Substitutions in a minibinder against a four helix bundle protein

The target is a four helix bundle protein from a Bacteroidota bacterium.

Target sequence: MASIRNFKKEVNQLTNEVISDCFIYLDLHPGENRNEVGKIISDTVKIRNEIIEKLNHPKDKENSKLLKKHYKKLAEKLYKEVHLSFERLSEISGRKK

Starting binder sequence: QRSRLLQSLRLLLKLMKRVMAKQGGDGPLAEAFIAFVDFVEDTLREIDADGDDDDDDDDDFDDFDDDDDDEDWRRRRRRRA

Folding the sequences together gives this model.
Amino acid sequence: MASIRNFKKEVNQLTNEVISDCFIYLDLHPGENRNEVGKIISDTVKIRNEIIEKLNHPKDKENSKLLKKHYKKLAEKLYKEVHLSFERLSEISGRKK
Amino acid sequence: QRSRLLQSLRLLLKLMKRVMAKQGGDGPLAEAFIAFVDFVEDTLREIDADGDDDDDDDDDFDDFDDDDDDEDWRRRRRRRA
């Protein structure tokens, strides 16, 4: 059973992991792909902010069925965007091998 | 004693500072640093707001239906209170 609080933690943890991998890449590969990796970081922050904003200000607070669907969509968005962000970084990392 | 997230944020801030010191921050990378600082501040605010209280799952939100947690309902709460 996941609570909204636990989901917020997961949002922050997963986006932090993407950003962490991005900064690790930048540290290990100075000067390489800076703009592309920087964009992944900025995009990941935007994704986090959008999801957290919608979690903090639910539009259908009084209708629990709609609220559950809303949170489910946010979870799907989170996992999809995080996956895509890792794929973007992995593709960048693979170019130099 | 807080979450792993708090620890990882501190380590990531150190890593960011190292990247900034080595490579500088201009263009998209500077924007990423600024965004990350906001991310850290917002995340810390959320951890603090829900920190010691987050072991009580008392939101009215039941669960995400796709997380296979319907049985957790039965095991933890026999009735629909």

All structures and binding outcomes here are computed predictions, not experimental measurements.

Variant 1. What does A32V+F36Y, in the binder's second helix, do to the starting design? Result: It ranks worse, and the start remains the parent sequence. Binder Ala32 originally lies against target Gly38 and Ile41, and binder Phe36 against target Ile19 and Phe23. The variant cannot be placed reliably on the target, so there are no new contacts to explain the loss.

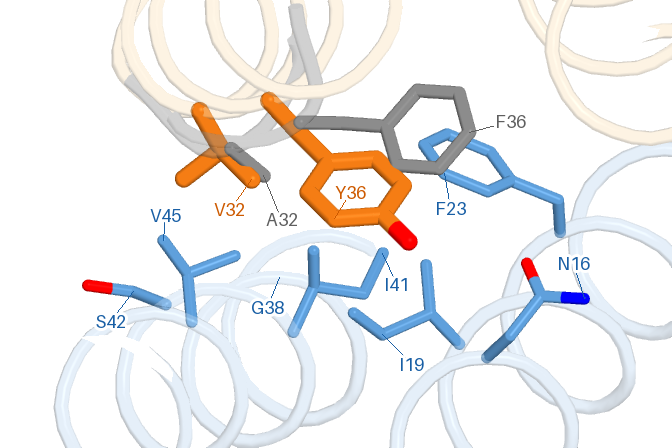
F36Y and A32V near target Ile19, Phe23, Gly38 and Ile41, with old side chains gray, new ones orange and target residues blue. Here and below, any dashes link polar atoms that lie close in one sampled model; the text goes by what most predictions agree on, which may be fewer bonds.

Variant 2. How does L5M+F39M, which puts a methionine in each of the first two helices, fare? Result: Predicted binding is stronger, and this becomes the parent sequence. Binder Met5 keeps target Asn12 and trades Asn16 for Gln13. Binder Met39 retains the phenylalanine's contacts with target Ile19, Val45 and Arg48 but drops Thr15 and Asn16. Flexible side chains may let the helices settle better as the pose shifts, though neither substitution is tested alone.

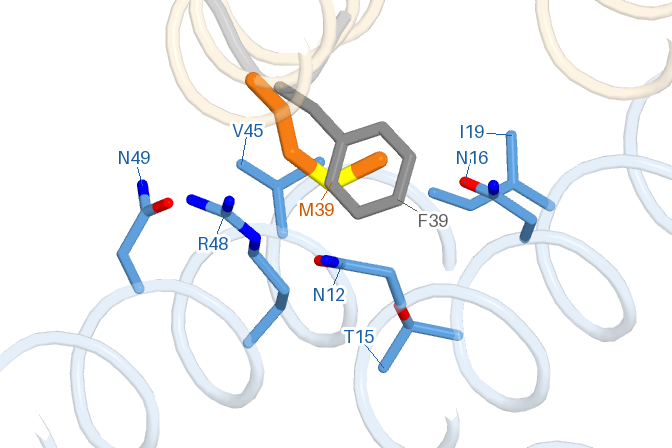
F39M among target Thr15, Asn16, Ile19, Val45 and Arg48.

Variant 3. What follows from F36W+T43S in the second helix? Result: The variant ranks far worse and is dropped. Binder Trp36 keeps target Ile19 and Phe23, reaches Val45 and hydrogen-bonds to Asn16. Binder Ser43 keeps a hydrogen bond to target Arg48 and adds one to Asn12. However, the first helix loses packing against target Gln13, Asn16 and Asp27, suggesting that the bulky indole may gain local contacts by displacing its neighbors.

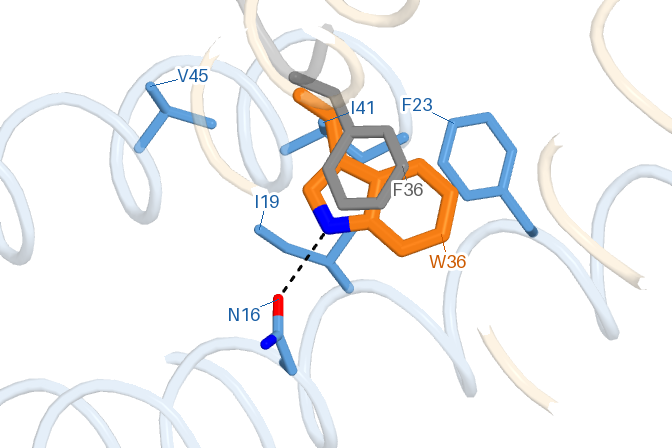
F36W beside target Asn16, Ile19, Phe23 and Val45.

Variant 4. Does D53E+D68Q, in the binder's acidic tail, matter? Result: The ranking is about the same, so the parent sequence stays. Binder Glu53 gives up the salt bridge that aspartate makes with target Arg5, while binder position 68 has no lasting partner either way. That bridge appears dispensable.

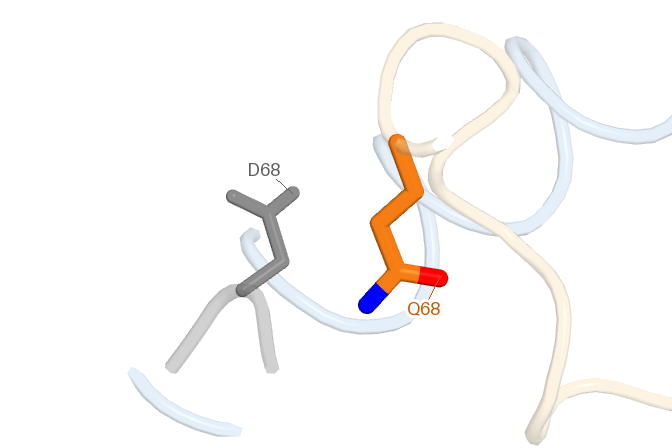
D68Q, with the old binder laid onto the new pose and no target residue near enough to draw.

Variant 5. What happens with L9I+K22D in the first helix? Result: Predicted binding is weaker, and the pair is discarded. Binder Lys22 forms a salt bridge with target Asp27 and a hydrogen bond to its backbone; aspartate makes neither. Binder position 9 only grazes target Asn16 before and after, so reversing the charge beside an acidic residue is the likelier cause.

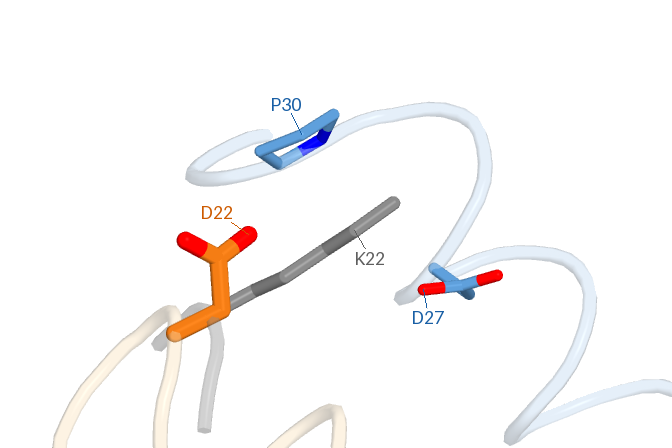
K22D near target Asp27 and Pro30.

Variant 6. How does L15T+D70I, changing the first helix and the tail, compare? Result: It underperforms in silico and is not kept. Binder Leu15 covers target Phe23 and Ile24, whereas threonine finds no stable contact here. Binder Ile70 reaches target Tyr79, but binder Arg18 and Lys22 each lose a contact with target Asp27. Either substitution could drive the shift in pose.

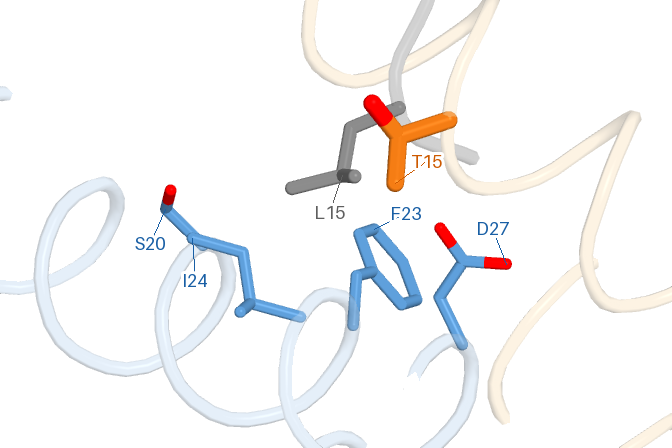
L15T near target Phe23, Ile24 and Asp27.

Variant 7. What about L15A+D69N, in the same two regions? Result: Predicted binding is essentially unchanged, as is the choice of parent sequence. Binder Ala15 still meets target Phe23 but loses Ile24. In the tail, Asn69 brushes target Lys65, and binder Phe64 gains target Phe7 and Tyr71. Leucine at binder position 15 seems inessential, unless the tail compensates.

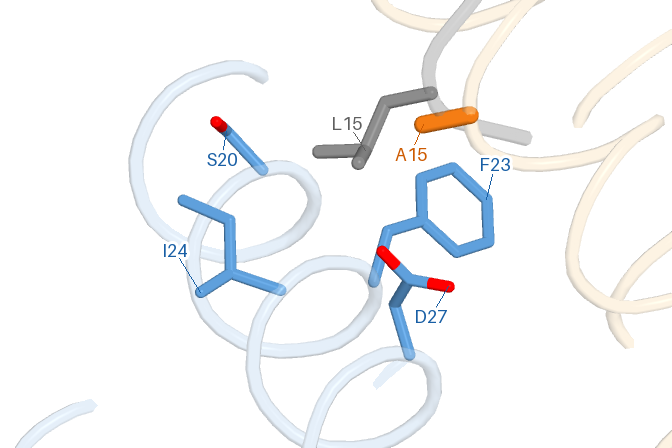
L15A alongside target Ser20, Phe23 and Ile24.

Variant 8. Where does P28M+R78Y, at the start of the second helix and in the tail, rank? Result: It is about level with the parent sequence, which is retained. Binder Met28 keeps proline's contact with target Asn35, hydrogen-bonds to it through the binder backbone and reaches target Lys39. Binder position 78 stays unengaged. The added contacts bring no evident benefit.

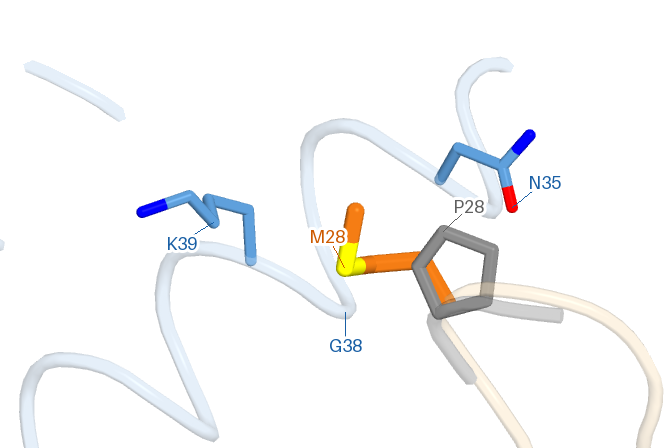
P28M beside target Asn35, Gly38 and Lys39.

Variant 9. What do the aromatic substitutions M16Y+D42W, one on each main helix, do? Result: They rank worse and are left behind. Binder Tyr16 touches target Phe23 as methionine does. Binder Trp42 rests on target Asn49, replacing the aspartate's salt bridge to target Arg48. Losing that charge pair is a plausible cost, though added bulk at either site may contribute.

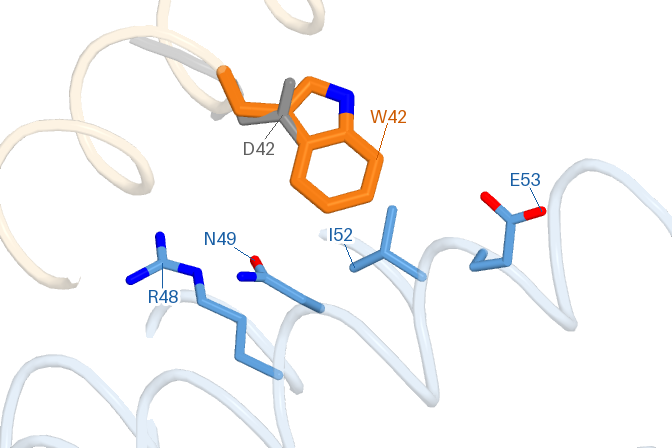
D42W near target Arg48 and Asn49.

Variant 10. How does the design respond to L15E+D65N, in the first helix and the tail? Result: Its rank hardly moves, and the parent sequence stands. Binder Glu15 keeps target Phe23, loses Ile24 and sits near the like charge of Asp27. Binder Asn65 skims target Met1, and binder Asp50 gains a salt bridge to target Arg5, which may offset any repulsion.

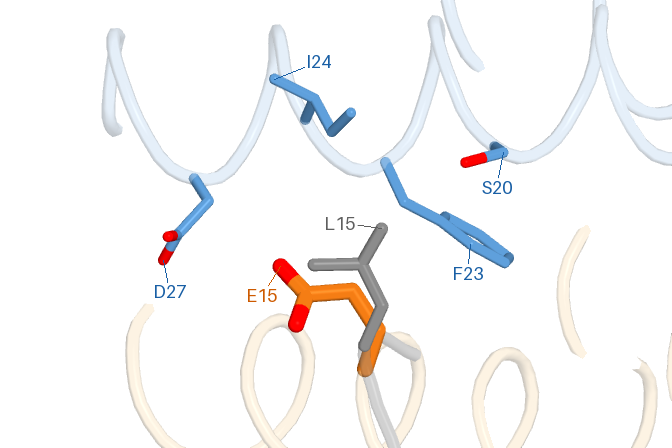
L15E near target Phe23, Ile24 and Asp27.

Variant 11. What is the effect of L12T+Q23E in the first helix? Result: The pair outperforms the parent sequence in silico and is carried forward. Binder Leu12 lies against target Asn16 and Ser20; threonine hydrogen-bonds to the former, keeps the latter and adds target Ile19 and Phe23. Binder Glu23 loses glutamine's hydrogen bond to the backbone of target Leu26, keeps target Pro30 and Gly31, and gains a salt bridge and a backbone hydrogen bond with target Arg34. Both substitutions give a polar target residue a complementary partner, so either may be responsible.

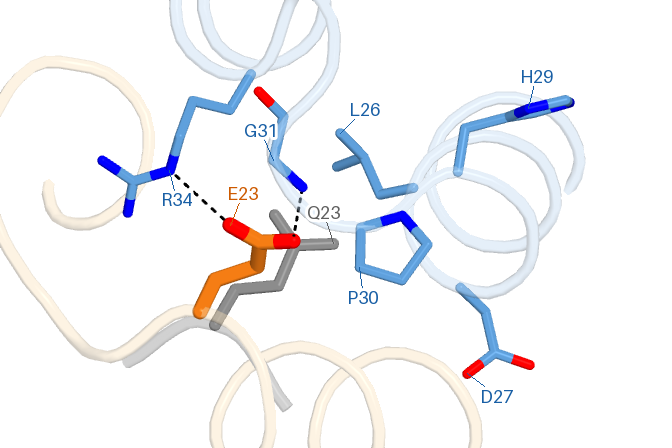
Q23E among target Leu26, Pro30, Gly31 and Arg34.

Variant 12. Does E46D+R77G, in the second helix and near the binder's end, change anything? Result: Predicted binding is similar, and neither is adopted. The shorter binder Asp46 pairs with target Lys8 instead of Arg48, and binder Gly77 loses a faint contact with target Glu17. One salt bridge apparently stands in for another.

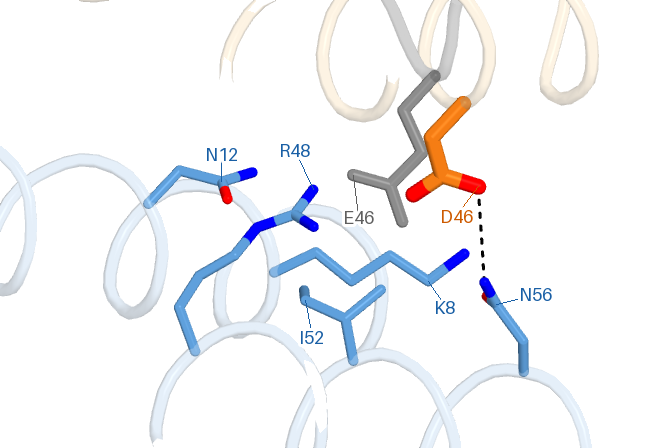
E46D near target Lys8, Asn12 and Arg48.

Variant 13. How does F33W+D42T in the second helix perform? Result: It ranks worse, leaving the parent sequence in place. Binder Trp33 loses the phenylalanine's contact with target Phe23, and binder Thr42 only grazes target Arg48, without the aspartate's salt bridge. Both variants replacing binder Asp42 thus rank lower, which suggests the bridge matters, although each carries a second substitution.

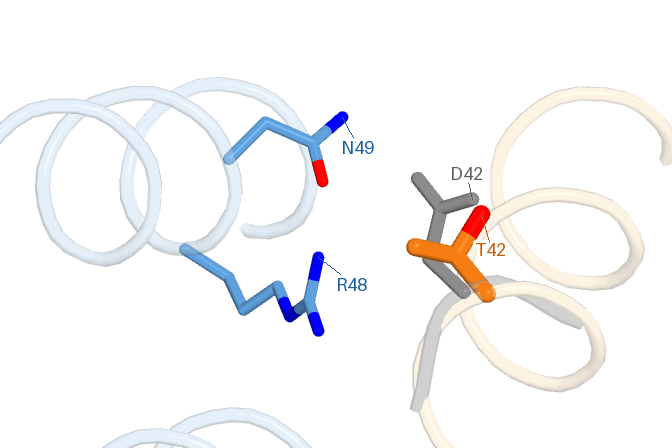
D42T beside target Arg48 and Asn49.

Variant 14. What comes of the neighboring first-helix substitutions L15T+M16I? Result: Predicted binding is far weaker, and the variant is set aside. Binder Thr15 keeps target Ile24 and adds Phe23, which binder Ile16 also still touches. As the pose shifts, however, binder Thr12 loses target Ile19 and Phe23, and binder Glu23 loses its backbone hydrogen bond to target Arg34. The cost may lie in how the helix sits, since the local contacts do not explain it.

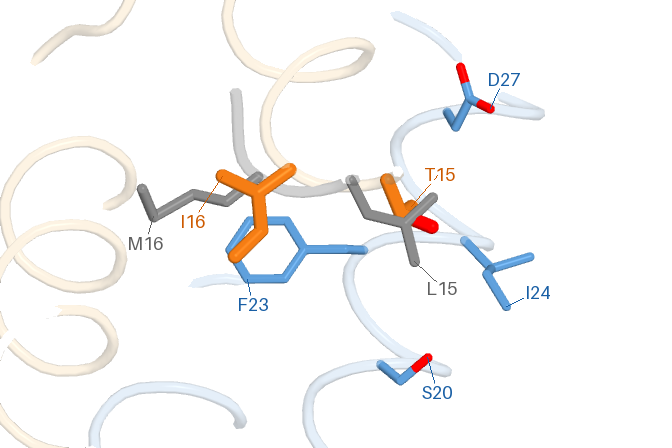
L15T and M16I near target Phe23 and Ile24.

Variant 15. What does F36Y+T43I in the second helix yield? Result: It ranks better and becomes the parent sequence. Binder Tyr36 keeps its ring against target Ile19 and Phe23 and adds a hydrogen bond to Asn16. Binder Ile43 stays against target Asn12 but gives up threonine's hydrogen bonds to target Asn12 and Arg48. F36Y also appears in the lower-ranking first variant, so the gain may depend on T43I or on the substitutions adopted since.

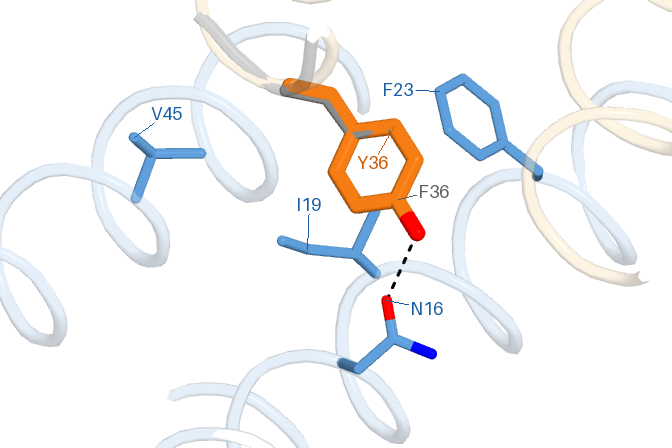
F36Y among target Asn16, Ile19, Phe23 and Val45.

Variant 16. How does L15T+M16V fare in this parent sequence? Result: It performs about equally in silico and is not adopted. Binder Thr15 adds target Phe23 and Asp27 to Ile24, and binder Val16 keeps target Phe23, while binder Asp26 loses its salt bridge to target Arg34. The contrast with L15T+M16I may reflect valine's smaller size or the changed parent sequence; adjacent beta-branched residues are not always costly here.

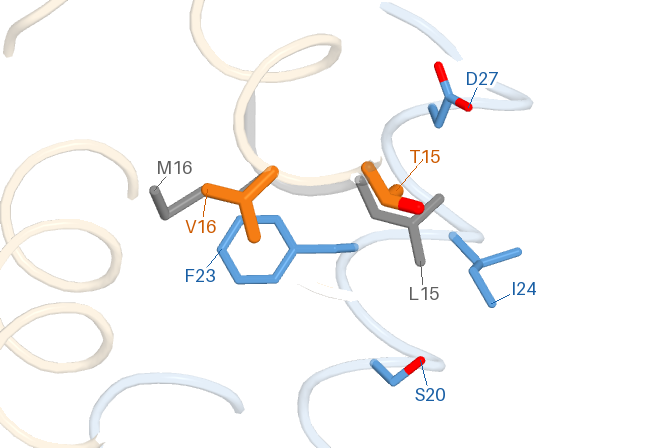
L15T and M16V beside target Phe23, Ile24 and Asp27.

Variant 17. What does S8A+A32V, spanning both main helices, do? Result: Predicted binding holds roughly steady, and the parent sequence is kept. Binder position 8 still only brushes target Asn16, and binder Val32 sits on target Gly38 and Ile41 as alanine does. Contacts elsewhere are both gained and lost. Valine can evidently coexist with binder Tyr36, so a simple clash between them is unlikely to explain the first variant.

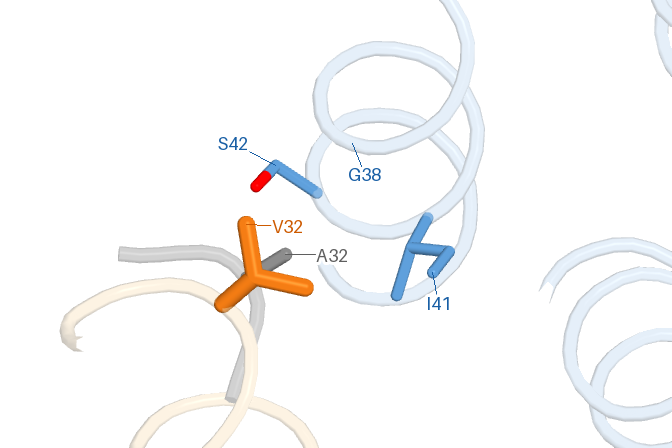
A32V near target Gly38, Ile41 and Ser42.

Variant 18. Does R2N+L9I, early in the first helix, move the ranking? Result: There is no clear difference, and the parent sequence continues. Binder Asn2 lightly touches target Lys9 where arginine has no stable partner, and binder Ile9, like leucine, hardly reaches target Asn16. Both positions appear peripheral.

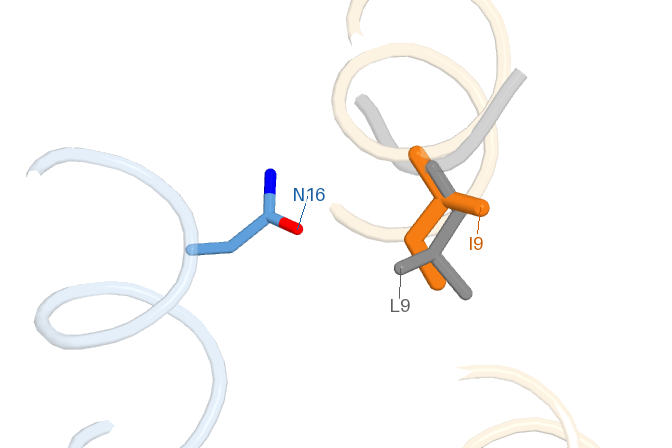
L9I near target Asn16.

Variant 19. What about A35M+D66E, in the second helix and the tail? Result: It roughly ties with the parent sequence and is not taken up. Binder Met35 extends alanine's contact with target Val45 to Ser42 and Lys46, while the previously unengaged binder position 66 now skims target Lys68. Covering more of this polar surface seems to add little.

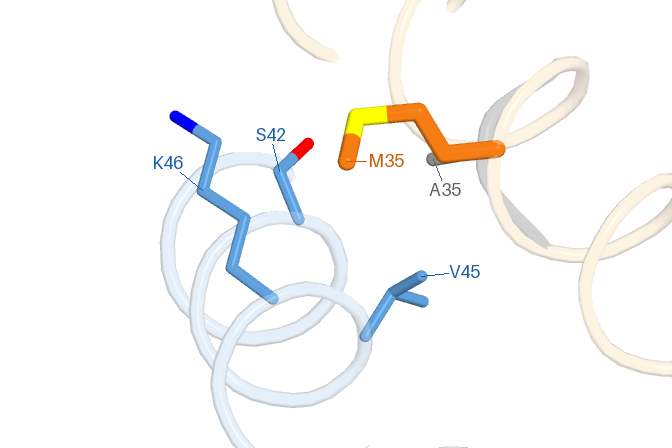
A35M beside target Ser42, Val45 and Lys46.

The best design overall is variant 15, which accumulates L5M+F39M, L12T+Q23E and F36Y+T43I. It ranks far better than the start, and its interface is predicted with confidence.

Final binder sequence: QRSRMLQSLRLTLKLMKRVMAKEGGDGPLAEAFIAYVDMVEDILREIDADGDDDDDDDDDFDDFDDDDDDEDWRRRRRRRA

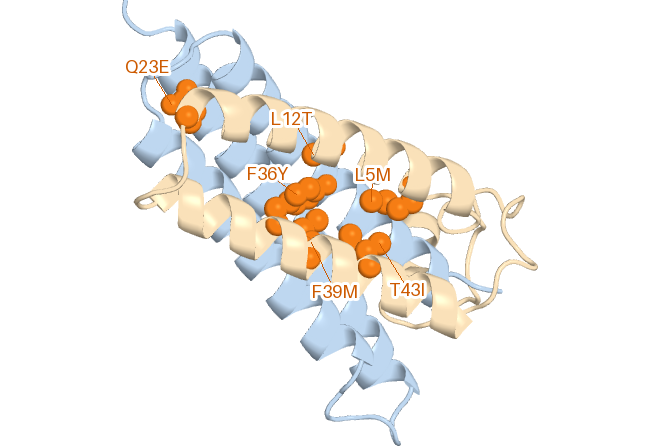
The final complex, with the target pale blue, the binder pale orange and side chains that differ from the start as orange spheres.

What does this target want from a binder? The predictions favor two helices covering the hydrophobic patch around target Ile19, Phe23, Leu26, Ile41 and Val45. Binder Met16, Val19, Leu29, Phe33, Tyr36 and Met39 supply the nonpolar surface, and alanine suffices at binder positions 32 and 35. Beside that patch, the favored design offers hydrogen bonds to target Asn16 from the hydroxyl-bearing binder Thr12 and Tyr36, and lays binder Met5 and Ile43 against target Asn12. Because substitutions arrive in pairs, their individual contributions remain inferences.

At the rim, the predictions favor complementary charges: basic binder residues 18 and 22 for target Asp27, acidic binder residues 23 and 26 for target Arg34, and acidic binder residues 42 and 46 for target Arg48. They argue against reversing the charge of binder Lys22, removing the acid at binder position 42, or placing tryptophan at binder position 33 or 36. Tyrosine or isoleucine at binder position 16 also appears only in lower-ranking variants. Binder position 15 tolerates alanine and glutamate but gives mixed outcomes with threonine, and no variant that alters the tail brings a predicted gain.